Side-chain choices for a minibinder against a DUF2958 domain-containing protein

This site on the DUF2958 domain-containing protein mixes exposed aliphatic and aromatic side chains with carboxylates and polar loop groups. A binder has to cover the greasy parts without stripping water from polar groups that it cannot partner. All structures and effects on binding here come from computational prediction, so treat them as plausible estimates rather than measurements.

The target sequence is: MFNTPTEAQLASIPGLYQTDHISTQDKIIHAHFYIGSSHWFIAEYDHVDTMFGFCVLNGDLEMAEWGYVSFQELKDINVLGLYQVQYDVYWTPKPAGQVDLIRHGGGIYFDTDSAPDRDPWTWYSLNS

The starting binder, a helical protein of 85 residues, is: MNAEEFKAEAKRVMKEILELAKATDDEEEFLRYMRDLHEFYPDFRKRYRAEITDRDDQIRVGKFAQILYLEIALWLKVLFARKFQ

Predicted starting complex, target first:
């Protein structure tokens, strides 16, 4: 990984499920990882390996979704030494609703009628 | 299918696409393999989420398949550039 973050740089990221009470647009994106046209906008981290965030794979905004990714597997990606995941060192924490790729990938939705779904995978499965 | 069977399918199908693309010198055929990858993954995602009921197993398959999908896509881009650009 280029610019691999330290645990100190990731320390303020909420644990898994700790933002369930926060609307999607207001979830703070604490970290941005990217490789080519793939992006991970991280909102939660268990401080072991599992991250939760908005995932864009291969520039496919139709398939883009909130999901889980392994931090170790992001660190291990190496294609001919030319493609490694970058930790975005210029990222300033901001609400998900202010991130263009999250908005354009359909990651912003309002639950105006009920308690938020605690399982974004289930939500996407029902609405895709 | 269980989580291990879904992971094995993802590995087999996506790696076979990569090997078939490596073996072709025809640009149009290569582009068909790139399309095959991008058509496989959305269908695969729907299938394992419908069949796996265990939450941790769904997450485990999802984390595996996501990384494999993006890695194979990157390899296809590199191979395309080497063969045709």

Each candidate is built on the template, meaning the best design so far, and is compared with it. I always label target residues as such, and all other residues belong to the binder.

Y41G removes a helix 2 tyrosine that rests against target L57 and M63. Following this substitution, the complex is predicted to be much less stable. Glycine makes no lasting contact, and R45 also stops packing against target M63. A new hydrogen bond from H38 to target D60 evidently does not compensate. The ring probably both covers a hydrophobic patch and steadies its neighbours.

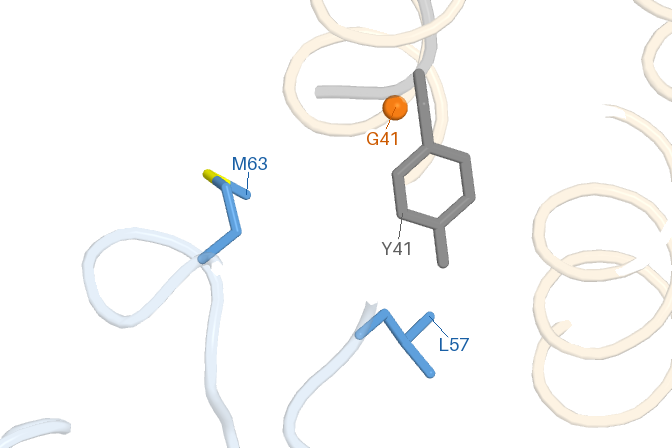
Y41G is shown with the old side chain in gray, the new residue in orange, and target L57 and M63 in blue. Throughout, dashed lines are the polar contacts of just the one model drawn; the description keeps to bonds found in a majority of the models.

R45Y replaces a helix 2 arginine that lies along target M63 and E65, hydrogen bonding to the backbone of the first and forming a salt bridge with the second. Predicted affinity is lower than the template's. Tyrosine manages only a hydrogen bond to target E65, and a neutral hydroxyl is likely a poor substitute for a charged group that can reach both partners.

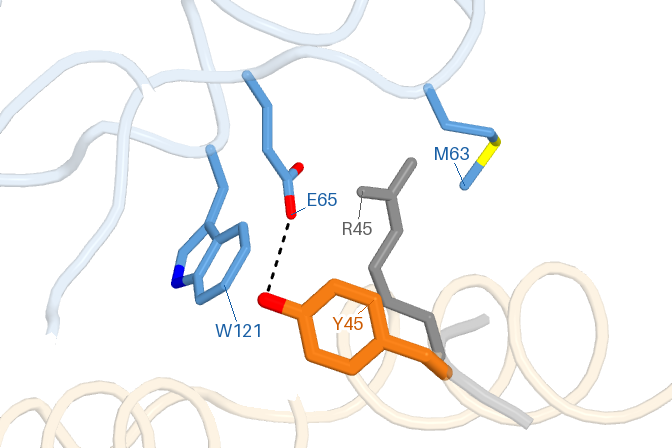
R45Y is shown with target M63, E65 and W121.

R45P puts proline in place of that same partner of target M63 and E65. In this variant, the modelled interaction is weakened. Proline only grazes target W121, and R49 loses its salt bridge to target E65, although the binder picks up contacts with target R118, P120 and Y124. Losing the charge pairing is a plausible cause, and proline may also strain the helix.

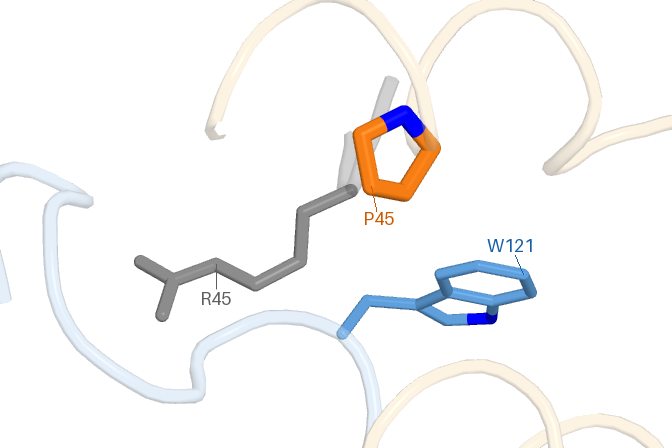
R45P is shown near target W121, with the old binder laid onto the new pose.

Y69R changes a helix 3 tyrosine that leans on target L57. The resulting complex is computed to be far less stable. Arginine hardly reaches that leucine, Y41 loses it too, and R45 lets go of target M63. This suggests that the tyrosine supports a cluster of contacts spanning both helices.

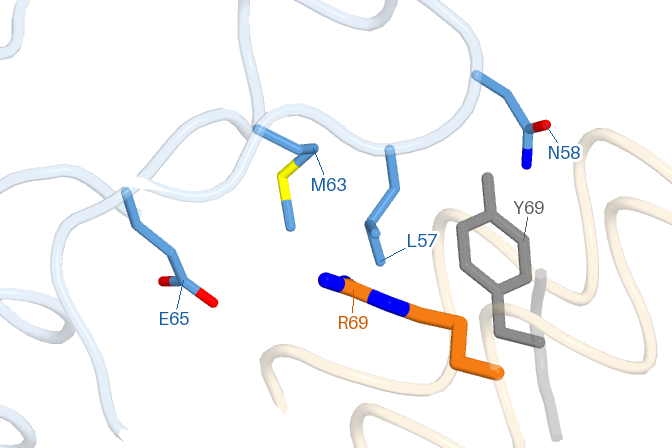
Y69R is shown with target L57, N58, M63 and E65.

L70H swaps the helix 3 leucine that sits against target W40 for histidine. Expected affinity is much lower than the template's. No reliable bound arrangement emerges, so there are no new contacts to read. My inference is that a rigid, polar ring fits badly in this largely hydrophobic spot.

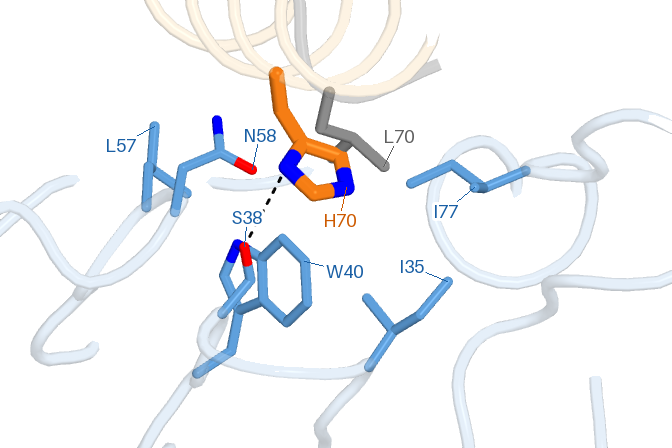
L70H is shown among target I35, W40, L57 and I77.

Y69I offers target L57 a branched aliphatic side chain in place of the tyrosine ring. The predicted interaction is greatly weakened, and the binder's placement becomes uncertain. Taken with Y69R, this implies that neither length nor hydrophobicity is enough, and that the flat aromatic shape probably matters.

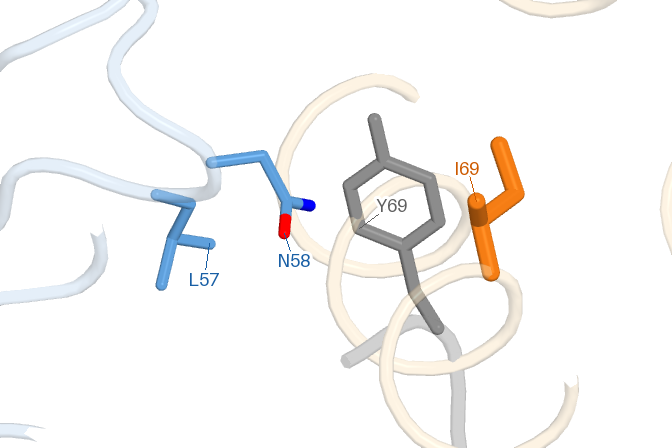
Y69I is shown beside target L57 and N58.

L74F enlarges a helix 3 leucine nestled among target I35, V79 and Y83. Following the substitution, the modelled complex is less stable. Phenylalanine touches the same residues, and V78 even adds a contact with target L80, so the contacts do not explain the loss. The ring may simply fit less comfortably.

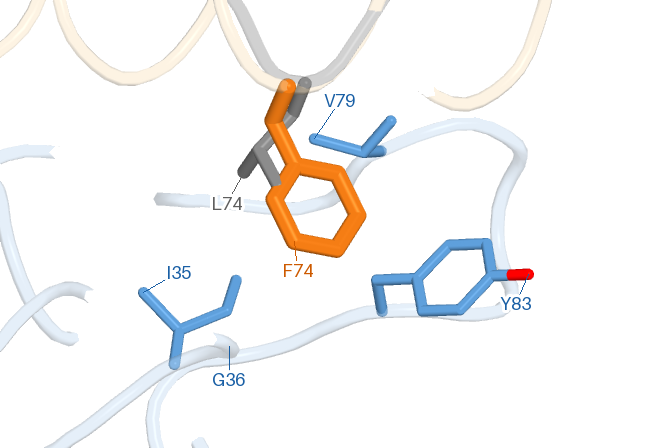
L74F is shown with target I35, G36, V79 and Y83.

R49K exchanges one cation for another at a helix 2 position that forms a salt bridge with target E65. Predicted affinity is higher, and this candidate becomes the template. Lysine keeps the same bridge and no other contact changes, which leaves the gain unexplained. Either side chain supplies a positive charge beside the carboxylate.

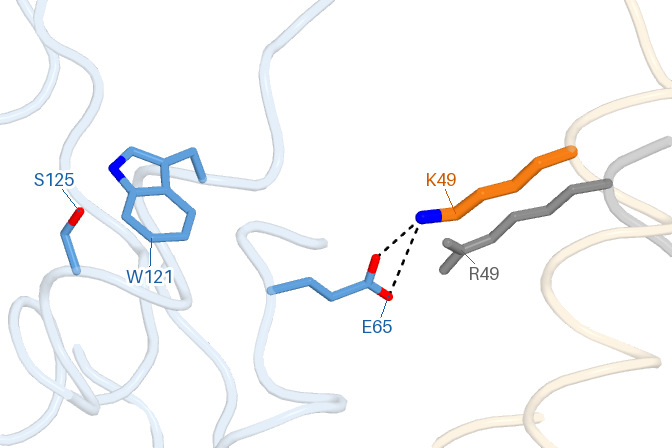
R49K is shown with target E65, W121 and S125.

Y41N+R45M+A73K alters the tyrosine covering target L57 and M63, the arginine holding target M63 and E65, and a helix 3 alanine that just brushes target N58. In this variant, the computed interaction is much weaker, with no dependable docking geometry. Losing the ring at 41 and the charge at 45 fits the earlier single substitutions, but the blame cannot be divided, and the effect of A73K alone is unknown.

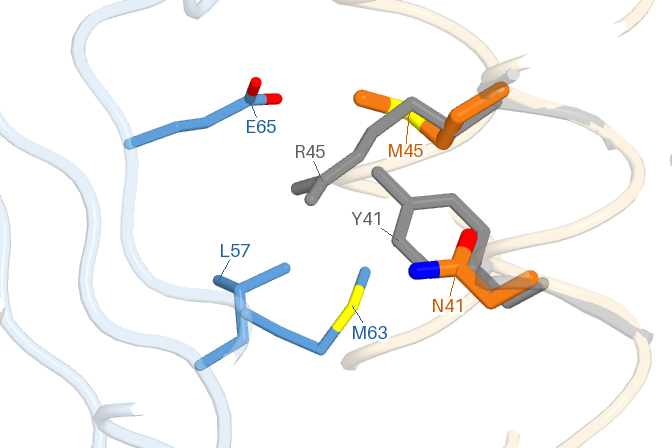
R45M and Y41N are shown with target L57, M63 and E65, with the variant laid onto the earlier design's pose.

I67N+W75N+V78H changes three helix 3 residues. In the template, I67 touches target V69 and E73, W75 lies over target V79 and L80, and V78 meets target Y83. The complex is predicted to be far less stable, and the binder cannot be placed with confidence. Making so much of this face polar at once probably deprives the target's hydrophobic groups of suitable partners, though no single substitution is isolated.

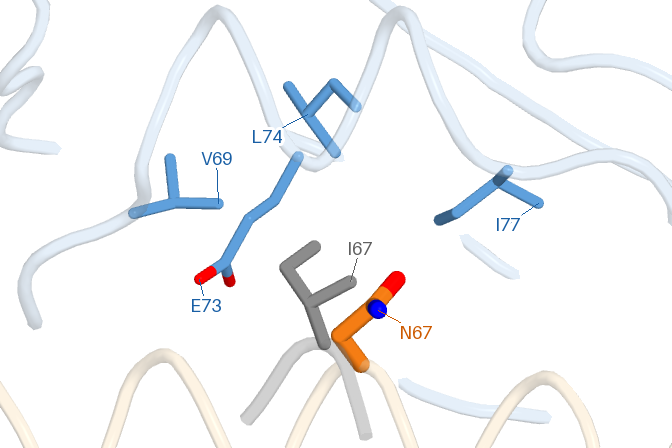
I67N is shown with target V69, E73, L74 and I77.

L70A trims the leucine against target W40 to a methyl group. Modelled affinity is higher than the template's, so L70A is carried forward with R49K. Alanine still touches target W40. Meanwhile R55 hydrogen bonds to target Y68, the Y69 backbone hydrogen bonds to target N58, and I67 reaches target L74. The K63 salt bridge to target D49 and the Q66 contact with target C55 are lost. A smaller residue likely lets the helix settle more snugly, which would also fit the result with bulky histidine.

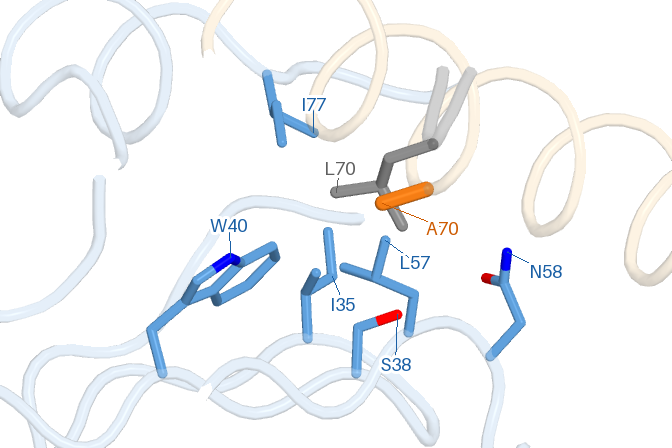
L70A is shown among target I35, W40, L57 and N58.

I67H replaces an isoleucine that now contacts target V69, E73, L74 and I77. In this candidate, the predicted interaction is sharply weakened. Histidine retains target E73 and I77 but loses target V69 and L74. Its flat, polar ring presumably cannot enter the space that a compact, branched side chain occupies.

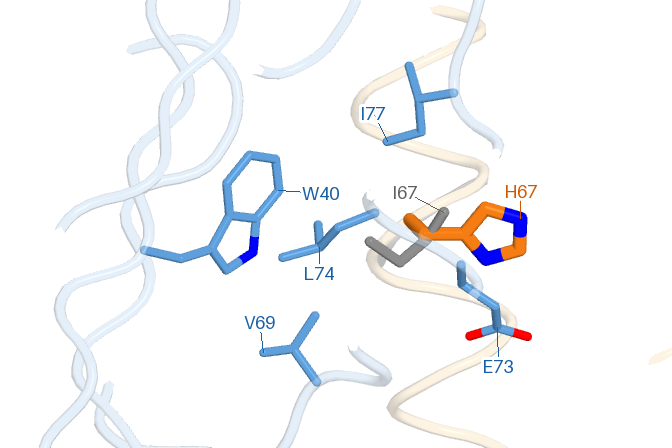
I67H is shown with target W40, V69, E73, L74 and I77.

R82F changes an arginine near the end of helix 3 that rests on target L80. The complex is expected to be about equally stable, and the template keeps arginine. Phenylalanine touches the same leucine, so extra hydrophobicity seems to buy little at this edge of the interface.

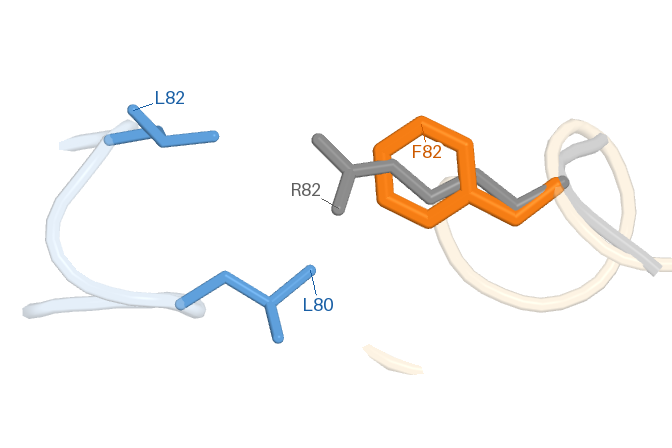
R82F is shown beside target L80 and L82.

K49R+I67T+W75A restores arginine at the salt bridge with target E65, shrinks the isoleucine contacting target V69, E73, L74 and I77, and removes the indole lying over target V79 and L80. Predicted affinity is higher, and all three substitutions enter the template. R49 keeps the bridge and adds packing against target Y124, T67 holds on to target E73 and I77, and A75 only skims the tryptophan's former partners.

Elsewhere, K63 regains its salt bridge to target D49, K77 hydrogen bonds to target N58 in place of the Y69 backbone, and binder L74 trades target Y83 for target G36. Threonine preserves isoleucine's branching next to the backbone, and less bulk may let helix 3 seat better. Still, the gain belongs to the combination. It does not show that arginine beats lysine at 49, where the isolated comparison points the other way.

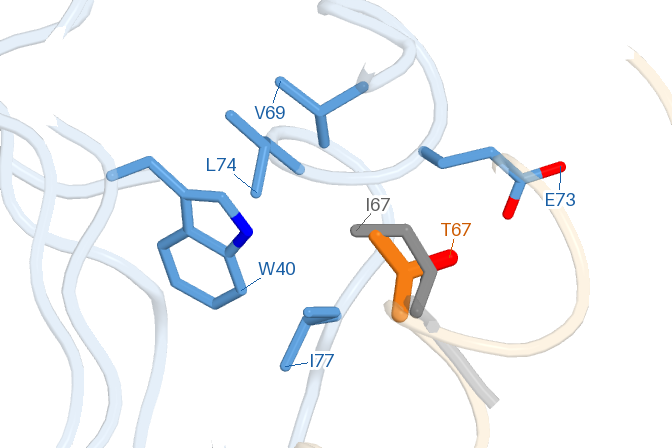
I67T is shown with target W40, V69, E73, L74 and I77.

A75G deletes a methyl group that is only marginally in contact with target V79 and L80. The modelled interaction is preserved, and alanine stays in the template. Glycine makes the same glancing approach, suggesting that this methyl contributes little.

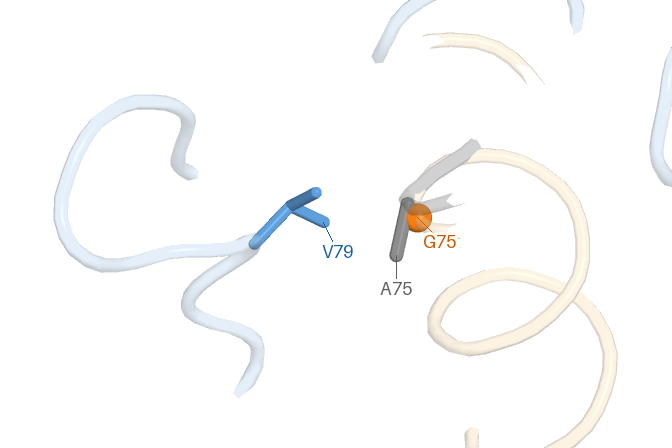
A75G is shown near target V79.

P42I replaces a helix 2 proline that presses against target M63. Following this substitution, the computed complex is about as stable as before, so the template is unchanged. Isoleucine scarcely meets the methionine, while Y69 now packs against it and K77 packs against target N58. These small shifts may offset one another.

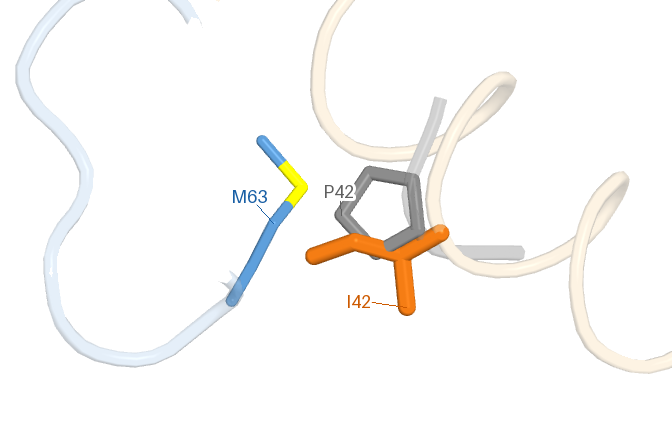
P42I is shown beside target M63.

P42V puts a smaller branched residue at the same contact with target M63. Predicted affinity is similar to the template's, and proline is retained. Valine also makes only faint contact, with Y69 again taking up target M63 and R49 reaching target W121. Close packing from position 42 appears dispensable when a neighbour can cover the methionine.

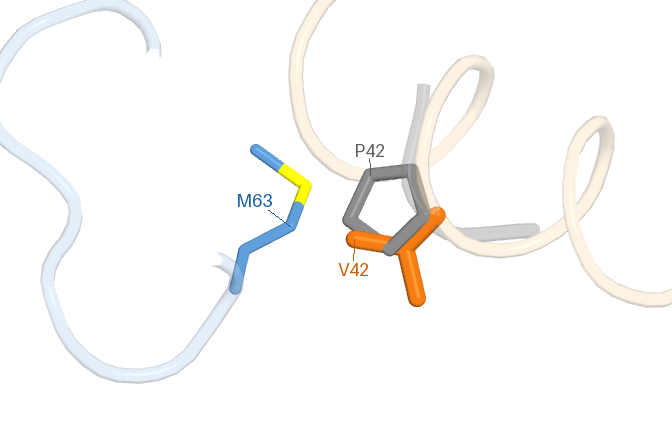
P42V is shown beside target M63.

The best design overall is the K49R+I67T+W75A candidate. Because position 49 returns to arginine, it differs from the start by I67T+L70A+W75A. It is predicted to bind far better than the starting design, with a confidently modelled interface.

Its sequence is: MNAEEFKAEAKRVMKEILELAKATDDEEEFLRYMRDLHEFYPDFRKRYRAEITDRDDQIRVGKFAQTLYAEIALALKVLFARKFQ

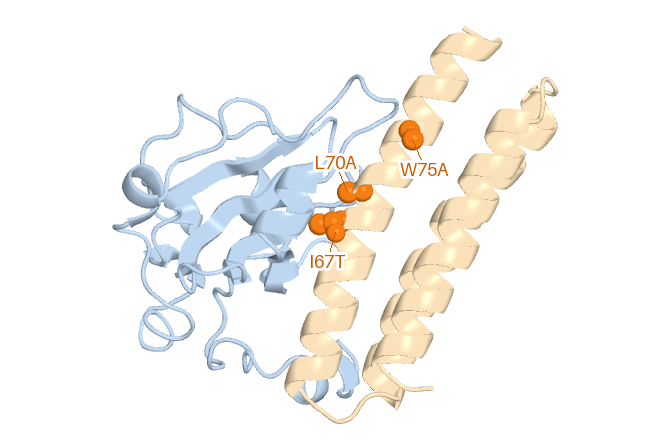
The whole final complex is shown with the target in pale blue, the binder in pale orange, and the side chains of I67T, L70A and W75A as orange spheres.

For this target, the predictions favor tyrosine rings at binder positions 41 and 69 over the patch around target L57 and M63, arginine at 45 to engage target E65 and the backbone of target M63, and either lysine or arginine at 49. On helix 3 they favor a small residue at 70 against target W40, a compact branched one at 67, and leucine over phenylalanine at 74. Polar contacts complete the modelled interface, with K63 meeting target D49 and T50, Q66 meeting target W40 and the backbone of target Y68, and K77 meeting target N58, although none of these binder positions is varied.

Positions 42 and 82 tolerate the alternatives tried, and 75 needs no large side chain in the final background. The predictions argue against removing the rings at 41 or 69, giving up the arginine at 45, placing histidine at 67 or 70, or turning 67, 75 and 78 polar together.